# Fitting a nanobody to a helix and strand of a SnoaL-like protein

How can a binder cover greasy side chains while satisfying the polar groups among them? This site on a SnoaL-like domain-containing protein from Actinomycetes sets a helix beside a strand, mixing leucines and a phenylalanine with amides, glutamates and exposed backbone. Nothing here is measured: all structures and binding outcomes are computed.

Target: MTIKQLTLHAFQEFANGNLEPLRPLLHENFVEHNPNNPSGRDAFIESIAQAPVAAAELTLHRVIADDTHVVVHYLMTTPGTTQSVVDIWRFENHQIVEHWDVVQQL

Starting nanobody: QVQLVETGGGLVQAGGSLRLSCAASGSTSSLNNVGWFRQAPGKEREFVATISLWDSRTYYADSVKGRFTISRDNGKNMVYLQMHSLKPEDTAIYYCAASTSLKIRNPESLNYWGQGTQVTVSS

Structure prediction before any mutation:
């Protein structure tokens, strides 16, 4: 599977309550650049499982990838709030090693 | 809006095969997933299979895995469910359903539904 396919599968399962594809996809020393999220695989998984994104409706708009990065642009809808989100995932050896995001309030 | 129309249902003996078709029309570019649910008499609608419109990856309920295959035509708004090794327990109304989000398994999260096609599997 390509890094694009791995990411799409992880998003699809996450949106339906299953984090198991994401867990092995994250490198144990994964680095998060959003100051509101922790670095490290286990801490990140615990954090997103409790975050609004876990309960939100996710609508994919586009997914763009090269050999090392996957960019996911999606709409995150929660009660009373809609955000346009861009996640940027960097891969090494088919594992996620870094993450950035950009959020636009709608 | 999106309209979904199922065809291909019918009566078949246990061990037999059927192929269901779902034709989608209207504003289909907003769809993320198209799939199939089924409802047996007196039971809740249950997830059967879905195909991602992003990468054609397929997802199946455990009860049909290995027996059913979901697919789609490139360049056409057609989704198919090929059913093999049918059992009496597969008897149900089969619905094509589509989502504008990544939600695929809970019937209450699907945005569009067809009117259904009957599949009856005799012993």
């Amino acid at each position: 599977m390509t890094i694009k396919q791995l990411t799409l599968h992880a998003f699809q399962e996450f949106a339906n309550g299953n984090l198991e594809p994401l867990r092995p996809l994250l490198h144990e020393n994964f680095v998060e650049h959003n100051p509101n999220n922790p670095s490290g695989r286990d801490a990140f998984i615990e954090s997103i499982a409790q975050a609004p994104v876990a309960a939100a409706e996710l609508t994919l708009h586009r997914v763009i990838a090269d050999d090392t990065h996957v960019v996911v642009h999606y709409l995150m809808t929660t009660p009373g709030t809609t955000q346009s989100v861009v996640d940027i995932w960097r891969f090494e050896n088919h594992q996620i090693v870094e993450h950035w995001d950009v959020v636009q309030q709608l | 809006q999106v309209q979904l129309v199922e065809t291909g249902g019918g009566l078949v003996q246990a061990g037999g095969s059927l192929r269901l078709s779902c034709a989608a029309s209207g504003s289909t570019s907003s769809l993320n997933n198209v799939g199939w649910f089924r409802q047996a008499p007196g039971k809740e609608r249950e997830f059967v299979a879905t195909i991602s419109l992003w990468d054609s990856r397929t997802y199946y309920a455990d009860s049909v895995k290995g027996r059913f295959t979901i697919s789609r035509d490139n360049g056409k708004n057609m989704v198919y469910l090929q059913m093999h090794s049918l059992k009496p327990e597969d008897t149900a109304i089969y619905y094509c359903a589509a989502s504008t989000s990544l939600k695929i398994r809970n019937p209450e999260s699907l945005n569009y539904w067809g009117q259904g096609t009957q599949v009856t599997v005799s012993s």

Numbering is sequential along each chain and follows no antibody scheme. At the start, the binder's CDR2 lays W54 across target L8 and L60 through V63, while L102 in CDR3 sits against target F11, Q12, A15 and L60. Each mutant is built on the running best and compared with it.

## The CDR2 and CDR3 contacts and their neighbours

Mutant 1, R57G with L102Y, is predicted to bind far worse. The swaps remove binder R57's side chain from target M1 and H9 and put a ring at L102's position between helix and strand. Lost contact or crowding could be responsible, but the model finds no reliable placement.

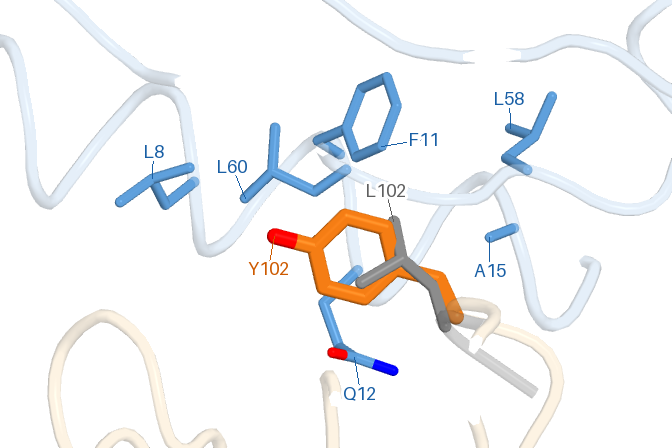
Binder swap L102Y, with the old side chain gray, the new one orange, and target residues including F11, Q12 and L60 blue. In every panel, a dashed line is a polar contact in that particular model; a bond that most other predictions lack is treated as absent in the text.

Mutant 2 carries K103F alone and is far less likely to bind, by the model. Binder K103 hydrogen-bonds to the backbone of target A15, whereas phenylalanine only rests against A15 and E57. Binder N32 also loses its bond to target L60's backbone. A ring appears to be a poor substitute for the flexible, charged donor.

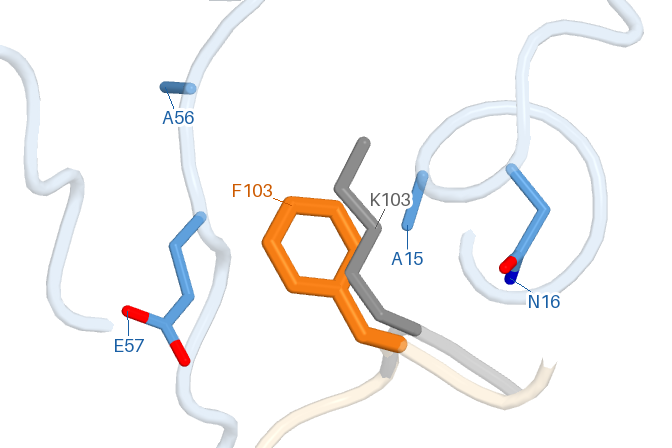
Binder swap K103F beside target A15, N16, A56 and E57.

With W54F and L102I, mutant 3 is predicted to bind much worse. The binder's smaller ring no longer reaches target R62 or V63. Its isoleucine trades target A15 for L58 and loses the backbone hydrogen bonds to Q12 and N16. Either swap could account for the drop.

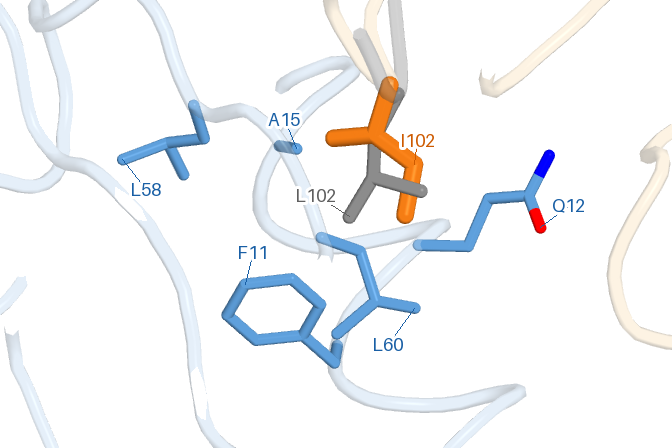
Binder swap L102I among target F11, Q12, A15, L58 and L60.

Mutant 4 pairs N32G with S101L, and predicted binding falls sharply. Neither new side chain can reproduce the hydrogen bonds from binder N32 to target L60's backbone and from binder S101 to target E57. That may matter, though the modelled complex is too uncertain to interpret.

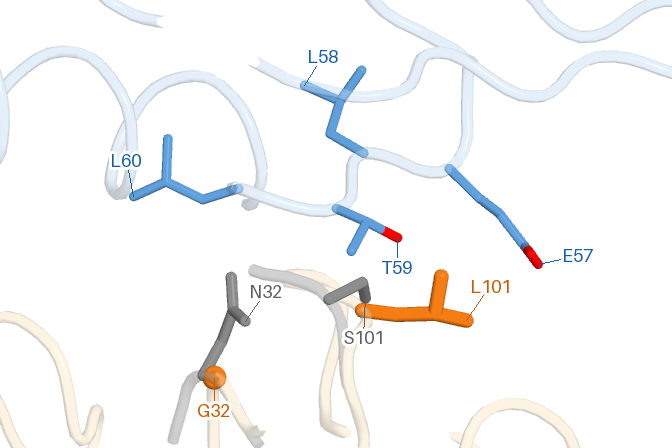
Binder swaps S101L and N32G along target E57, L58, T59 and L60.

S52N and R57Y make mutant 5 much less likely to bind, by the model. Binder N52 gains a hydrogen bond to target Q12, while binder Y57 still touches target M1 and H9 but lacks arginine's bond to H9. This exchange does not readily explain so large a decline.

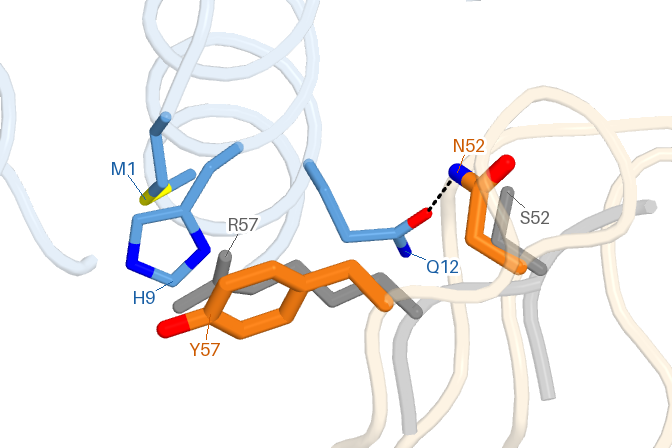
Binder swaps R57Y and S52N with target M1, H9 and Q12.

Mutant 6, R57K with L102I, is predicted to bind worse. Binder K57 keeps the hydrogen bond to target H9 and adds a salt bridge to E13, but gives up arginine's packing. Binder I102 again loses the backbone bonds to target Q12 and N16, suggesting that branching near the main chain disturbs how the loop sits.

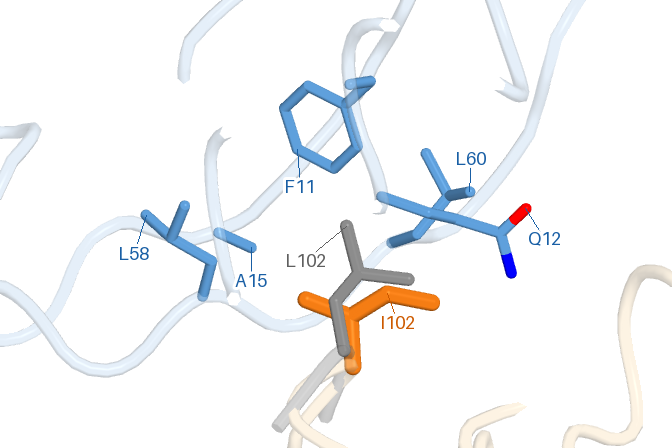
Binder swap L102I with target F11, Q12, A15, L58 and L60.

## The loop flanks and the rim of the site

Mutant 7 introduces T100K and L110F and is predicted to bind better, so both swaps enter the running best. Binder T100 only grazes target T59, the lysine grazes T59 and L60, and binder position 110 makes no lasting contact either way. Elsewhere, binder N32 gains packing on target L60 and binder Y59 bonds to target E13, while hydrogen bonds to target Q12 and H9 and a contact with L8 disappear. These shifts give no clear reason for the gain.

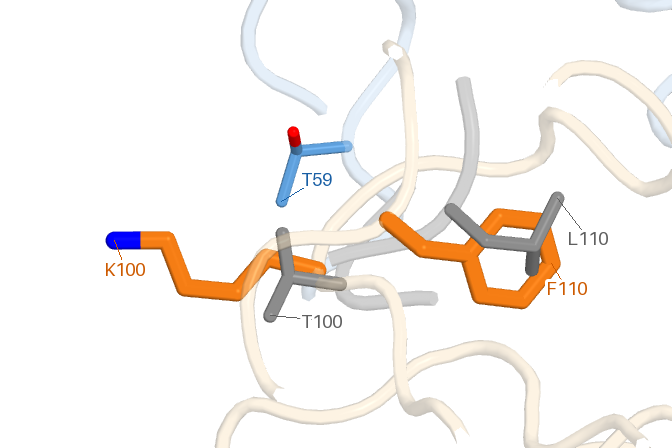
Binder swaps T100K and L110F, with target T59.

For mutant 8, R57N with K103Y, the model makes binding far less likely. In the running best, binder R57 lies against target H9, and binder K103 bonds to target A15's backbone while leaning on E57. Both swaps remove a long, positive side chain, but no dependable complex emerges to show which matters.

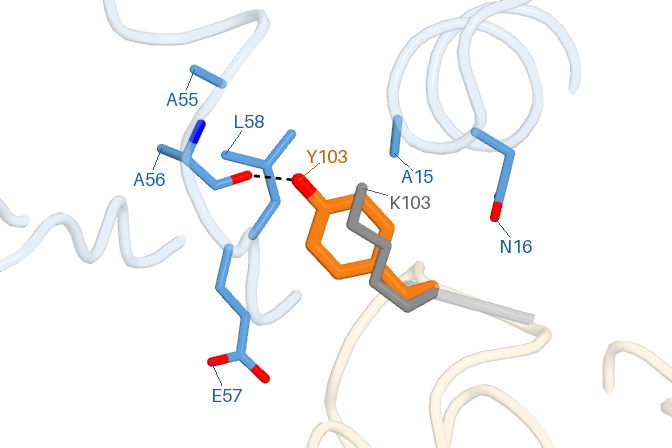
Binder swap K103Y near target A15, N16 and A55 through L58.

Mutant 9 combines S56D with R105Y and is more likely to bind, by the model. Binder R105 merely brushes target N16, whereas tyrosine packs against it, apparently taking over from binder I104. An aromatic face can suit a flat amide. Binder position 56 has no steady contact before or after, but neighbouring R57 regains its bond to target H9, so either swap may contribute. Both are carried forward.

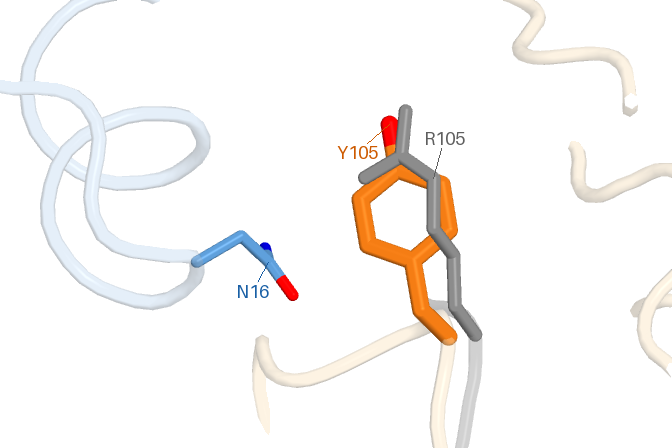
Binder swap R105Y beside target N16.

D55Q and K103R give mutant 10, which is predicted to bind worse. Binder D55 scarcely meets target L8, while glutamine packs against L8 and H9 and adds hydrogen bonding to that helix. Binder R103 bonds to the backbone of target A55 and A56, abandoning lysine's contacts with A15 and E57. That relocation may cost more than the added contacts return.

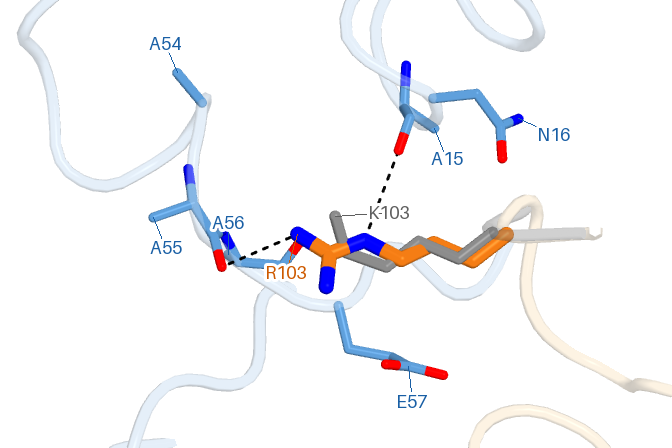
Binder swap K103R with target A15, N16 and A54 through E57.

Mutant 11, N33K with S52Y, is predicted to bind far worse. Both original binder residues lightly touch target Q12, so larger replacements may crowd it. The model cannot place this mutant with confidence, leaving that idea unconfirmed.

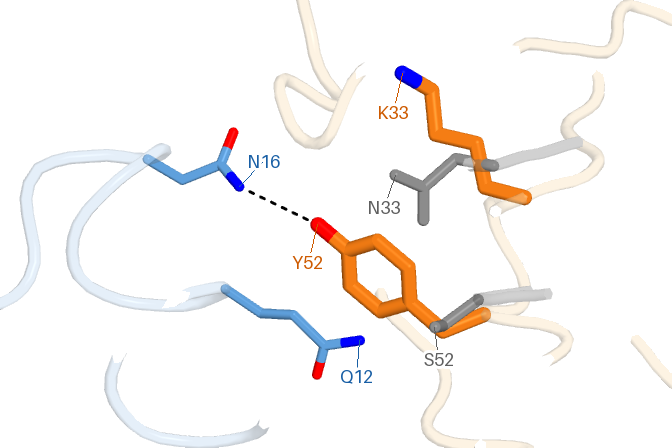
Binder swaps S52Y and N33K near target Q12 and N16.

Y105V alone leaves mutant 12 less likely to bind, by the model. Valine loses tyrosine's contact with target N16, although binder I104 resumes packing there. This isolated swap suggests that the ring's reach and broad face are useful.

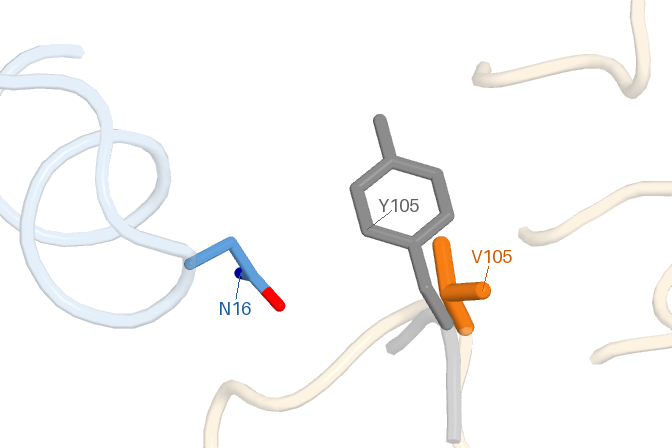
Binder swap Y105V beside target N16.

Mutant 13 carries S99A, is predicted to bind better, and becomes the running best. Neither serine nor alanine at this binder position steadily touches the target, so contacts do not explain the result. Removing the hydroxyl might favor a suitable CDR3 shape.

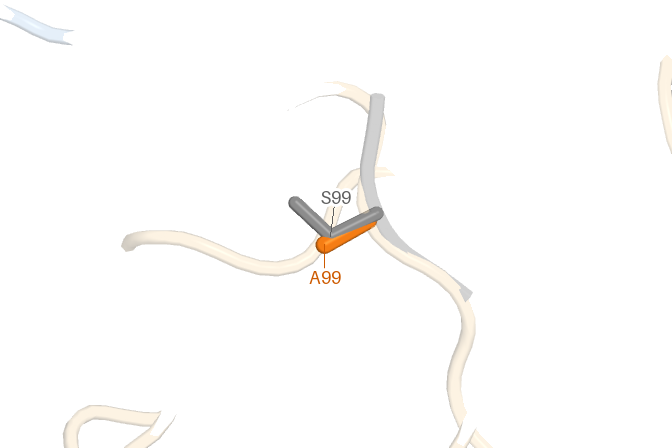
Binder swap S99A, with no target residue close enough to be drawn.

## The seam between helix and strand

Mutant 14 joins R57L to K103I and is much less likely to bind, by the model. Binder L57 keeps arginine's packing against target H9. Binder I103, however, loses lysine's contacts with target A15 and E57 and only skims N16, and binder K100 loses a backbone bond to target T59. The contacts point toward K103I without isolating it.

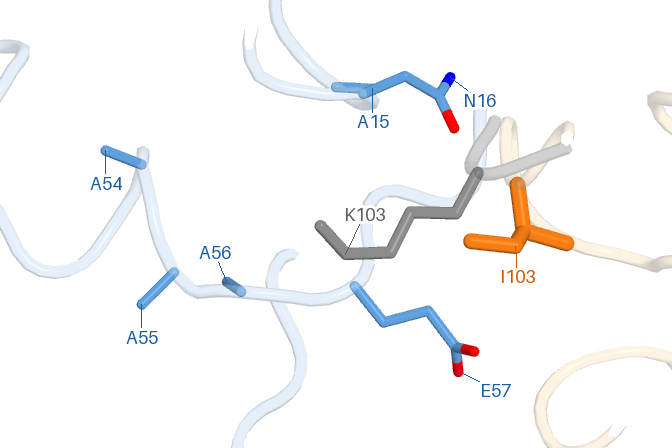
Binder swap K103I with target A15, N16 and A54 through E57.

With L102T and I104Y, mutant 15 is predicted to bind worse. Binder T102 adds a hydrogen bond to target L58's backbone, but retains packing only on F11 and loses the backbone bond to Q12. Binder Y104 keeps its backbone bond to target N16 and adds packing there. These gains seem not to replace leucine's hydrophobic coverage.

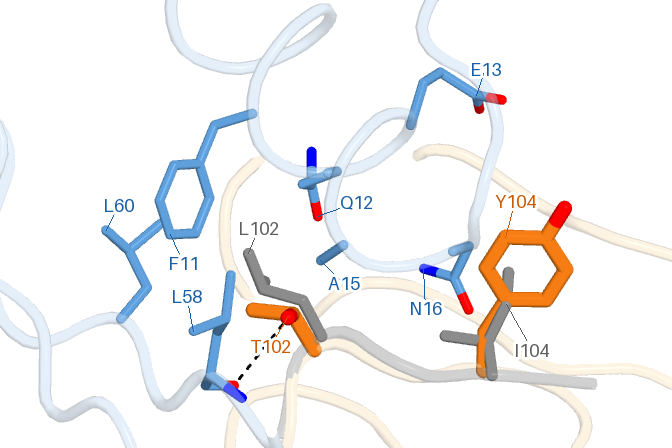
Binder swaps L102T and I104Y among target residues including F11, Q12, N16 and L58.

Mutant 16 tests W54M with L102W, and predicted binding is far worse. Both original binder residues span helix and strand. Methionine lacks the broad ring at 54, and tryptophan may be too bulky at 102, but there is no trustworthy arrangement in which to check either idea.

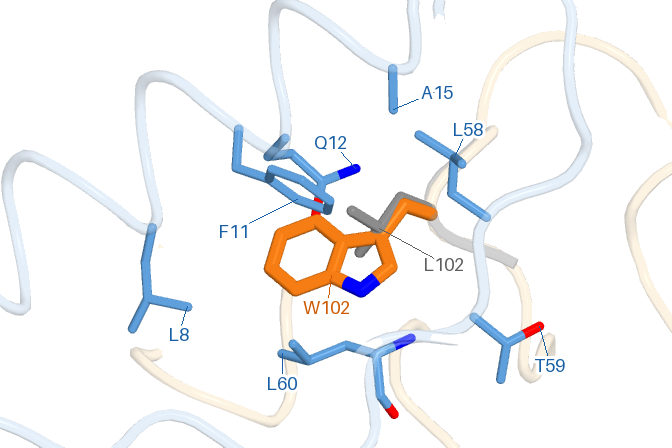
Binder swap L102W among target residues including L8, F11, Q12 and L60.

## The whole interface

The overall best is mutant 13, carrying S56D, S99A, T100K, R105Y and L110F. It is predicted to bind far better than the start, with a confidently modelled interface.

Final nanobody: QVQLVETGGGLVQAGGSLRLSCAASGSTSSLNNVGWFRQAPGKEREFVATISLWDDRTYYADSVKGRFTISRDNGKNMVYLQMHSLKPEDTAIYYCAAAKSLKIYNPESFNYWGQGTQVTVSS

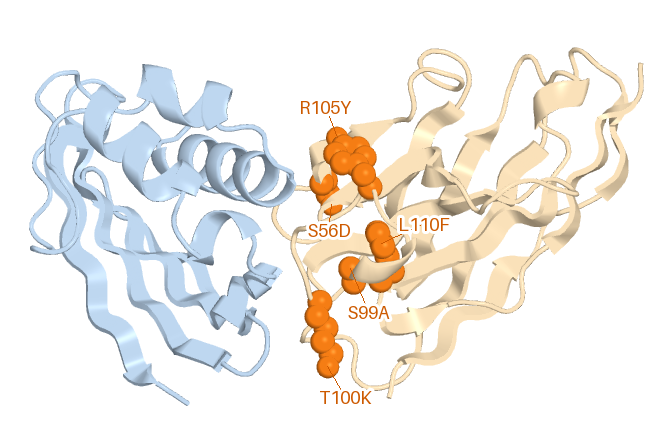
The final complex, with the target pale blue, the binder pale orange and side chains that differ from the start as orange spheres.

The predictions favor a binder that bridges helix and strand with a broad tryptophan at 54 and a leucine at 102, whose backbone bonds to target Q12, N16 and L58. Around these, they favor lysine at 103 to reach target A15's backbone and tyrosine at 105 to cover target N16. The best design also keeps binder R57 against target H9, and small polar residues at binder 32, 33 and 101 to bond with target L60, Q12 and E57, respectively.

The predicted gains come from the binder's periphery: A99 on its own, K100 together with F110, and D56 together with Y105. The predictions discourage replacing binder K103, shrinking W54, reshaping L102 or adding bulk at 33 and 52, although among these only K103F is tested alone. Above all, they favor preserving the central packing and backbone hydrogen bonds, since mutants that disturb them fare worse even when new contacts appear.